# Side-chain swaps in a minibinder against tryptophan-rich sensory protein

Target, the tryptophan-rich sensory protein from Chitinophagaceae: MNENTRGLKAMLQKLKWWQIGIIAVGVSFLGKLSGGKMDDDQKVYTKELKQAPWAPPGWVFAPAWTINNFFLLMGLQRMLKDEASSEKNKLLAMQGMIWAIFFSFNYVYFRKKSTILAAVWTVLDATLAVSSLWLARKDKKTAGTYAPLTAWTGFASSIAIYQALKNKDQALGVKALLN

Starting binder, 72 residues: ETKKELKKKLKEAFARFKKLLSEIKKKKKEKAKGSDDDDSDSFYITDEEKEKLAEAIIEIIILVLELADAED

Structure prediction before any mutation:
Amino acid sequence: MNENTRGLKAMLQKLKWWQIGIIAVGVSFLGKLSGGKMDDDQKVYTKELKQAPWAPPGWVFAPAWTINNFFLLMGLQRMLKDEASSEKNKLLAMQGMIWAIFFSFNYVYFRKKSTILAAVWTVLDATLAVSSLWLARKDKKTAGTYAPLTAWTGFASSIAIYQALKNKDQALGVKALLN
Amino acid sequence: ETKKELKKKLKEAFARFKKLLSEIKKKKKEKAKGSDDDDSDSFYITDEEKEKLAEAIIEIIILVLELADAED
């Protein structure tokens, strides 16, 4: 572990909840910036794709992901303060994968316009969320921090699968599987 | 750095972020006024503007982390 990672770990452990809130808003905004032009992203979601009838309005996604990120950071802080557990290392690795999915999703979905990869990302994210909740189950507070992500990605998986089946995948060159 | 200095820097970083957003909004209003094309009303942020926004947000995040460390 290098000096930058060691210092960051120590700083994360010292954060108050409202400071975690500021960071959650900030990282969520950074994730949104990784997509295409923001006006184009809204058009992709609302007008270009055949959308699931149960899909929420586009404006719902930013608050939902901010809430998920807030609780992920709360859980991360709790795990960093816990000195003992082989489950800690697994949970940290899975959270790293969850964050990698978060920061790459808008690129896959909005820039590459791959509905299939977006569905794979979303289902993988749901799998990681459920697995993290299960692995952390002996610490109810830590496991609870994965509940918002689990609920959201389960719901979002249904939407992503619908879009992958009903829409052309521009990046992979695959036609819509259903009409 | 002391807590007081970090709080001052954080307030300044928030102010810089807000100013950047205001300048982006103003720039778009000025372009909309100079255009005869009604289809040019789309909300748009350039890649350069995204980079500046990202830098401002990262600065805020770093200062929050440093402030938490200094408060303990």

The site is a largely hydrophobic helical surface, including target Met11, Leu15, Ile23, Phe29, Leu30 and Leu33. Target Lys14 and Lys16 flank one end, and Lys37, Met38 and Lys43 the other. The binder lays its second helix along this surface, while the preceding loop meets target Lys37 and Met38.

All structures and outcomes here are computed predictions, not measurements. Each variant is made from the running best and compared with it.

## Variant 1: Phe17→Trp + Ser42→Tyr + Tyr44→Gln + Ala68→Trp

Computed binding goes down sharply, and no reliable complex emerges. Binder Ala68 normally nestles against target Lys14 and Leu15, where tryptophan may not fit, but any of the four swaps could contribute.

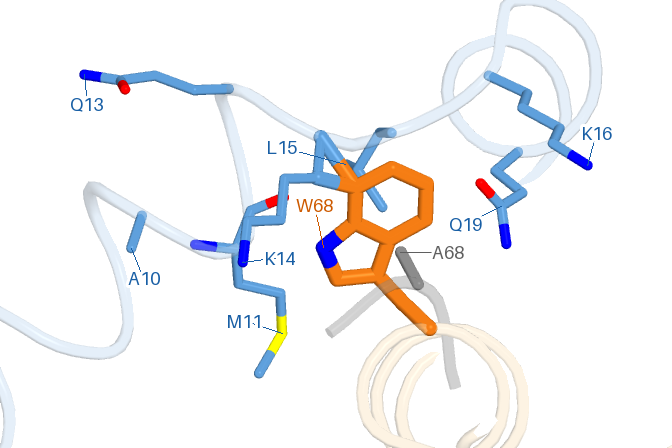
Ala68→Trp near target Lys14 and Leu15, with the old side chain gray, the new one orange and target residues blue. Dashes in these pictures mark polar contacts in a single prediction; the description keeps to bonds found in a majority of the models.

## Variant 2: Ala68→Gln

This swap alone is predicted to be strongly deleterious. The binder can no longer be placed with confidence. Alanine presents just a methyl group to target Lys14 and Leu15, so glutamine is plausibly too long or too polar for that spot.

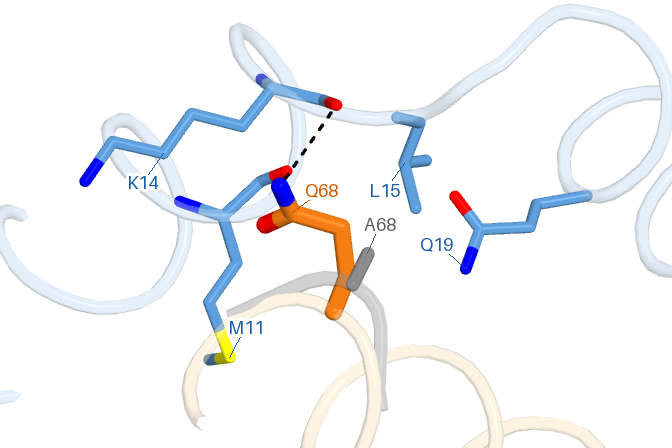
Ala68→Gln beside target Met11, Lys14, Leu15 and Gln19.

## Variant 3: Ala54→Ser

Computed binding goes up, and this becomes the running best. Serine, like alanine, only grazes target Leu30 and Leu33, so local contacts do not explain the gain.

Elsewhere, binder Phe17 settles against target Phe29, and binder Asp37 and Asp39 reach target Lys43, the former through a salt bridge. Binder Tyr44 leaves target Lys37, and binder Lys50 loses its hydrogen bonds to the target backbone. The benefit may come from this resettling.

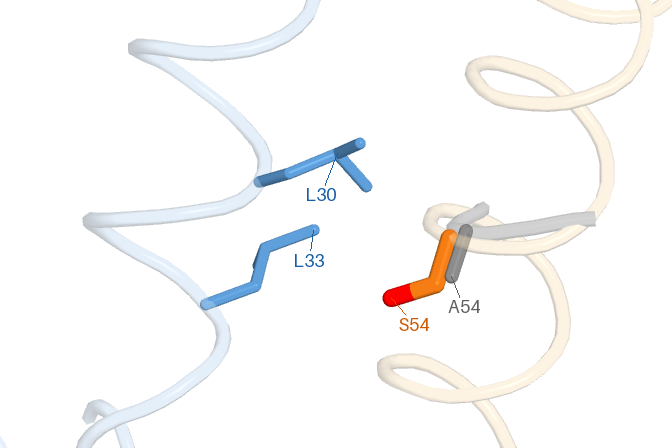
Ala54→Ser near target Leu30 and Leu33.

## Variant 4: Ser42→Gln + Phe43→Val + Leu53→Lys + Val64→Ser

The set is predicted to be highly deleterious, leaving no dependable binding geometry. In the running best, binder Leu53 covers target Leu33, and binder Val64 meets target Gln19 and Ile23. Charged lysine and small, polar serine probably serve these surfaces poorly, though neither swap is isolated.

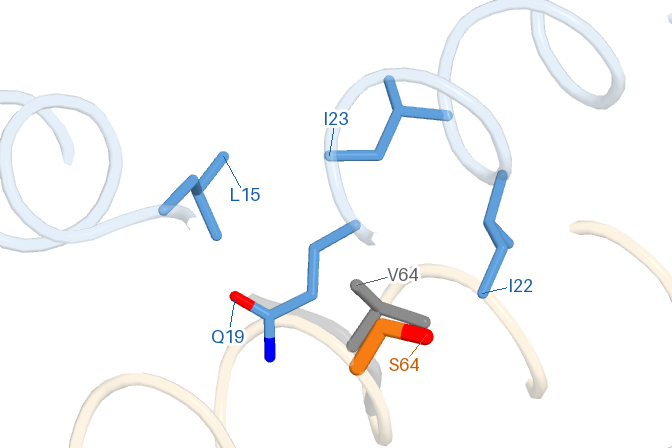
Val64→Ser beside target Gln19, Ile22 and Ile23.

## Variant 5: Tyr44→Gln + Ile57→Glu + Glu66→Tyr + Glu71→Pro

Computed binding holds about level, and the running best stays. Binder Glu57 keeps isoleucine's contacts with target Gly26 and Leu30 but loses Phe29, and proline removes the salt bridge to target Lys16. Meanwhile, binder Tyr66 rests on target Met11, and binder Leu53 reaches target Phe29. Gains and losses may cancel.

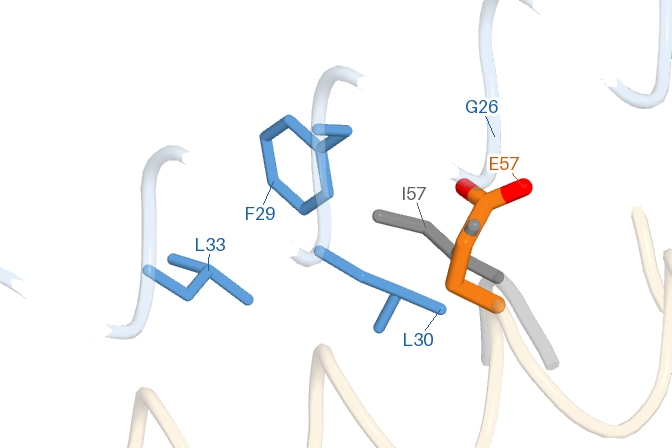
Ile57→Glu facing target Gly26, Phe29 and Leu30.

## Variant 6: Ile45→Leu

The swap is predicted to be neutral and is not kept. This binder loop residue trades its contact with target Met38 for a light brush with Leu33. Binder Lys50 regains a hydrogen bond to the backbone of target Gly36, perhaps compensating.

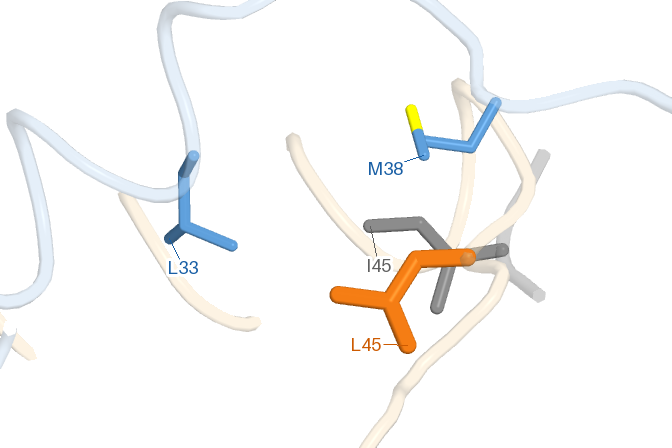
Ile45→Leu near target Leu33 and Met38.

## Variant 7: Leu53→Phe

Computed binding goes down. Leucine lies against target Leu33, whereas the larger ring meets target Phe29 instead. Binder Lys50 also leaves target Leu33, and the salt bridge to target Lys43 disappears. Both side chains are hydrophobic, so shape seems to matter here.

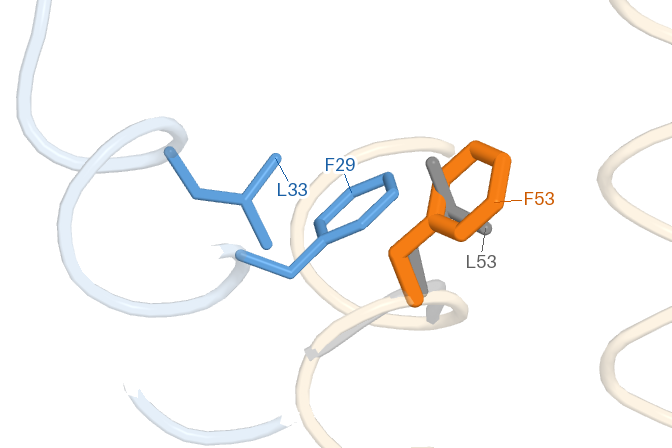
Leu53→Phe with target Phe29 and Leu33.

## Variant 8: Ala68→Gln

With binder Ser54 now present, this swap is again predicted to be strongly deleterious. No trustworthy complex forms, supporting the inference that glutamine fits badly beside target Lys14 and Leu15.

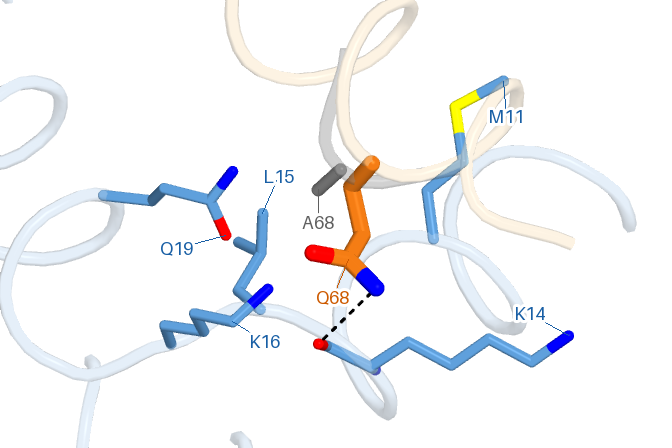
Ala68→Gln among target Lys14, Leu15 and Lys16.

## Variant 9: Leu21→Met + Asp37→Glu + Asp69→Ala + Asp72→Leu

Computed binding falls steeply, and the binder's placement becomes uncertain. Binder Asp69 and Asp72 both form salt bridges with target Lys14, which alanine and leucine cannot do. Losing both charges is a plausible cause, although lengthening binder Asp37 could also disturb its pairing with target Lys43.

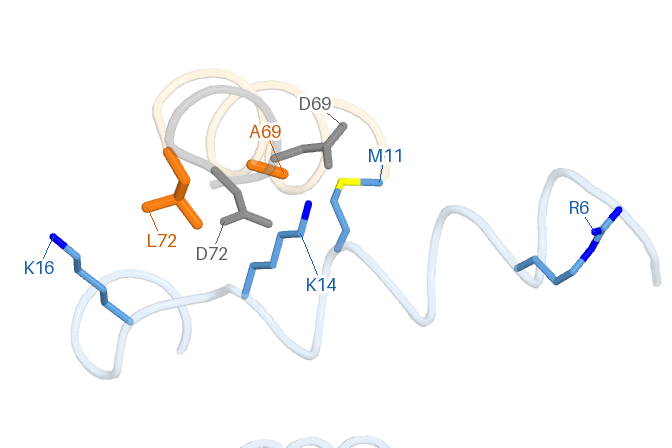
Asp69→Ala + Asp72→Leu near target Met11, Lys14 and Lys16.

## Variant 10: Ser42→Asn + Phe43→Asn + Leu65→Ile + Ala68→Ile

Together these are predicted to be severely deleterious, with no credible bound arrangement. Binder Leu65 normally sits among target Leu8, Met11, Leu12, Leu15 and Ile23. Isoleucine branches close to the backbone and may fit poorly both there and at binder position 68. The loop swaps could contribute too.

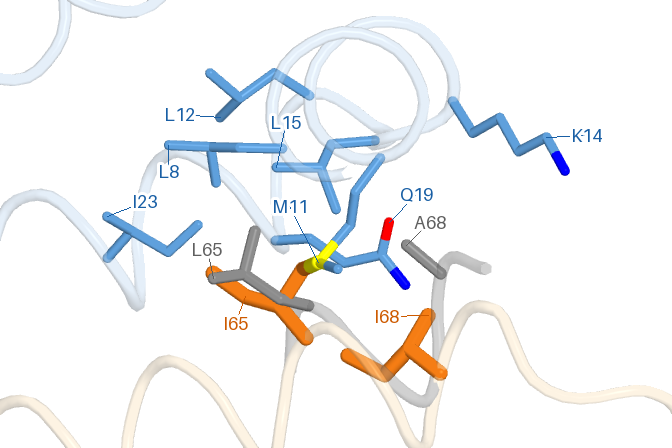
Leu65→Ile + Ala68→Ile against target Leu8, Met11, Leu12, Leu15 and Ile23.

## Variant 11: Lys50→Ile + Val64→Thr + Glu66→Lys + Asp72→Asn

The combination is predicted to be beneficial, and all four swaps join Ser54 in the running best. Binder Ile50 keeps lysine's contact with target Leu33 and adds Gly36. Binder Thr64, similar in shape to valine, still meets target Gln19 and Ile23. Binder Lys66 remains peripheral, and Asn72 touches target Lys14 without the former salt bridge.

Further away, binder Phe14 gains target Ile22, binder Ser42 meets target Lys43, and binder Tyr44 hydrogen-bonds to target Asp40. A nonpolar residue beside target Leu33 makes chemical sense, but no single swap can be credited.

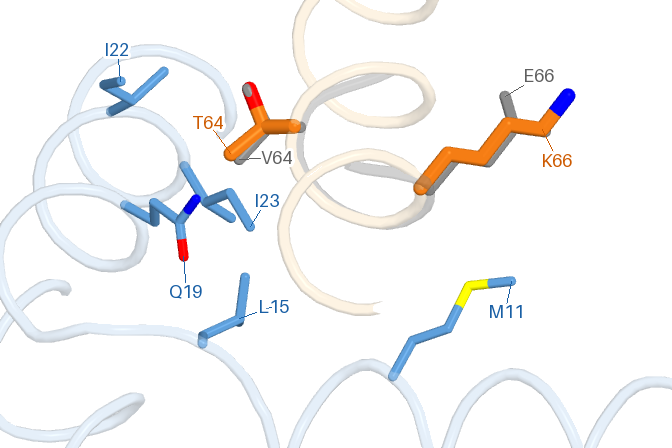
Val64→Thr + Glu66→Lys near target Met11, Gln19 and Ile23.

## Variant 12: Ile45→Met + Ser54→Phe + Ile58→Leu + Leu65→Phe

Computed binding drops far below the running best. Binder Met45 lacks isoleucine's close fit and backbone hydrogen bond with target Met38, and binder Leu58 only skims target Leu30. Binder Phe54 does engage target Leu30 and Leu33, while binder Phe65 keeps leucine's partners. The added bulk may hold neighboring surfaces apart.

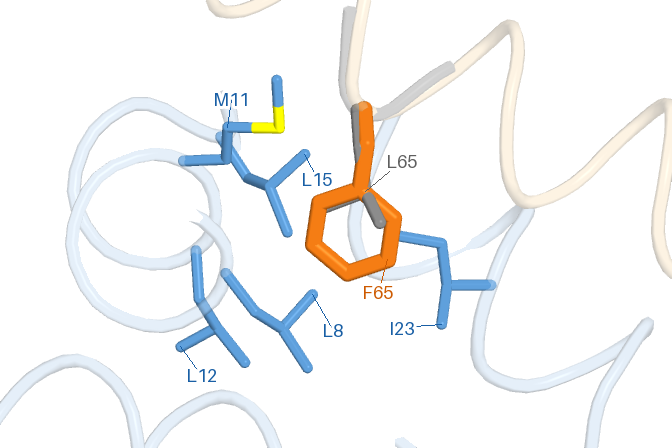
Leu65→Phe among target Leu8, Met11, Leu12, Leu15 and Ile23.

## Variant 13: Phe14→Val + Phe43→Leu + Ser54→Ala + Ile61→Val

These swaps are predicted to be strongly deleterious. Each shrinks a side chain. Binder Val14 no longer reaches target Ile22, binder Leu43 leaves target Phe29 and Lys32 for Lys43, and binder Val61 loses target Gly26. Binder Tyr44 also loses its hydrogen bonds. Thinner packing and the reversal of the earlier serine swap may both matter.

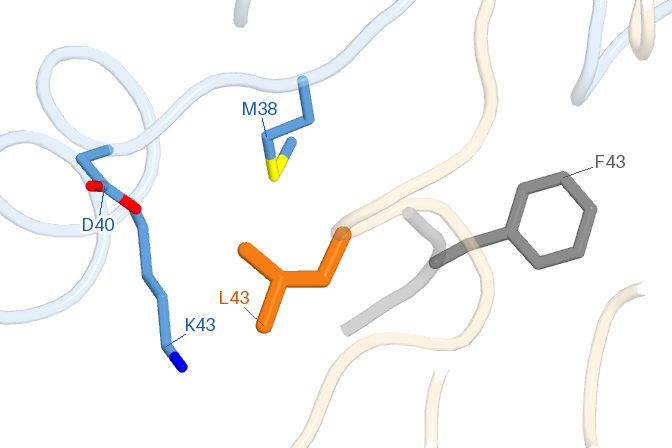
Phe43→Leu near target Met38, Asp40 and Lys43, with the old binder laid onto the new pose.

## Variant 14: Ile45→Leu

Computed binding is essentially unchanged, so isoleucine stays. Leucine sits more loosely against target Lys37 and Met38, and the backbone hydrogen bond to Met38 disappears. That bond appears dispensable, so its loss alone is unlikely to explain variant 12.

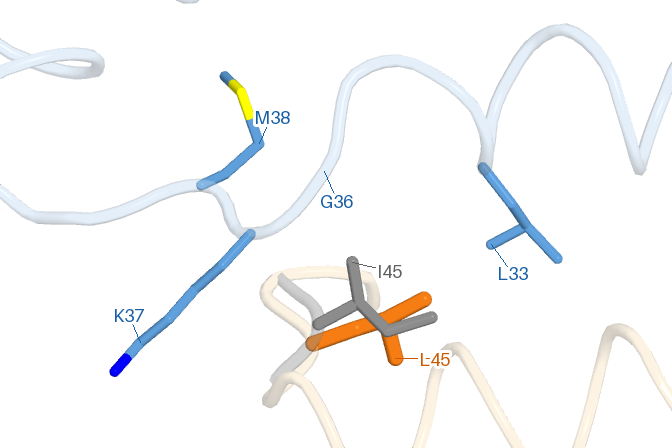
Ile45→Leu beside target Leu33, Lys37 and Met38.

## Variant 15: Ile57→Val

The predicted effect is neutral, and the swap is not carried forward. Although one carbon smaller, valine still meets target Gly26, Phe29 and Leu30. Binder Leu53 also reaches target Phe29, possibly making up for the lost volume.

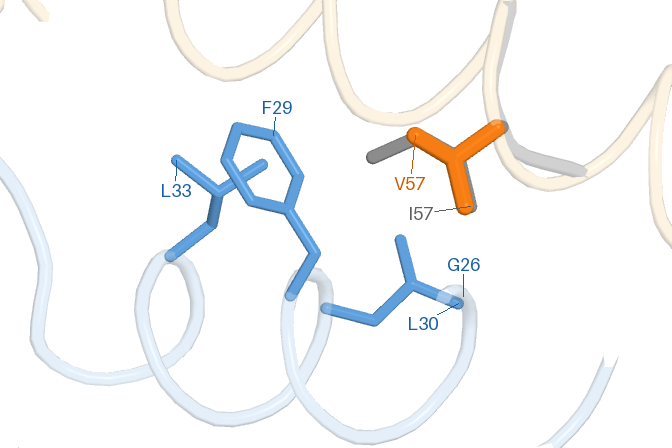
Ile57→Val facing target Gly26, Phe29 and Leu30.

## Variant 16: Asp41→Ser + Tyr44→Arg + Leu65→Ala + Ala68→Gly

Computed binding goes down by a wide margin. Binder Ala65 retains only target Met11 from leucine's hydrophobic cluster, and binder Gly68 scarcely reaches target Leu15. Binder Arg44 replaces tyrosine's broad contacts with a salt bridge to target Asp40, but sits near the like charge of target Lys37. Lost hydrophobic burial probably contributes, and glycine may also loosen the helix.

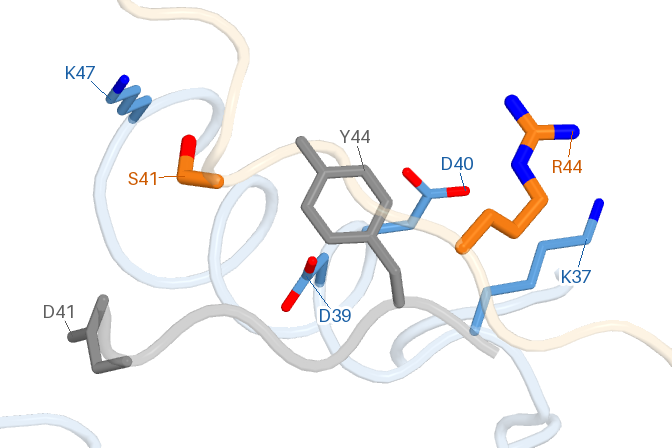
Tyr44→Arg + Asp41→Ser near target Lys37, Asp39, Asp40 and Lys47, with the old binder laid onto the new pose.

## The final design

Variant 11 is the best overall, with far better predicted binding than the start. It carries Lys50→Ile + Ala54→Ser + Val64→Thr + Glu66→Lys + Asp72→Asn.

Final sequence: ETKKELKKKLKEAFARFKKLLSEIKKKKKEKAKGSDDDDSDSFYITDEEIEKLSEAIIEIIILTLKLADAEN

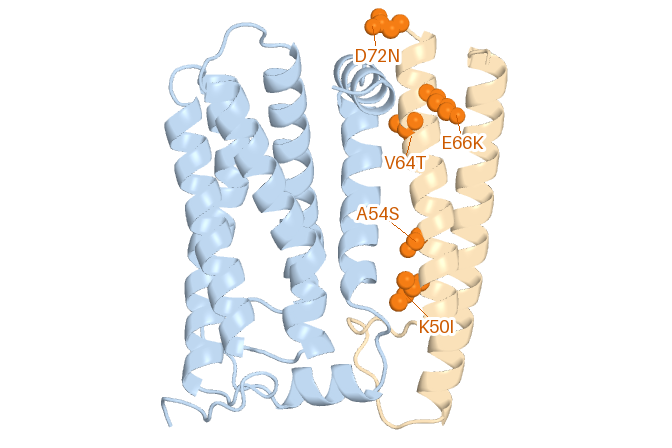
The final complex, with the target pale blue, the binder pale orange and side chains that differ from the start as orange spheres.

## What this target wants from a binder

The predictions favor an aliphatic helix face, with binder Ile50, Leu53, Ile57, Ile58 and Ile61 along the target stretch from Ile23 to Leu33, and binder Leu65 in the cluster around target Leu15. Binder position 53 prefers leucine to phenylalanine, 54 prefers serine to alanine, and 57 accepts valine. Alanine is favored at 68: glutamine alone is very costly, and every other replacement occurs in a much poorer variant.

At the edges, the favored design pairs binder Asp37, Asp69 and Glu71 with target Lys43, Lys14 and Lys16, respectively. Binder Phe14, Phe17 and Phe43 add aromatic cover around target Ile22 and Phe29. Binder Tyr44 supplies hydrogen bonds, and neighboring position 45 tolerates leucine.

On the less direct evidence of combined swaps, the predictions discourage shrinking several hydrophobic contacts together, replacing binder Leu65, making binder positions 53 and 64 both polar, or removing both acidic partners of target Lys14.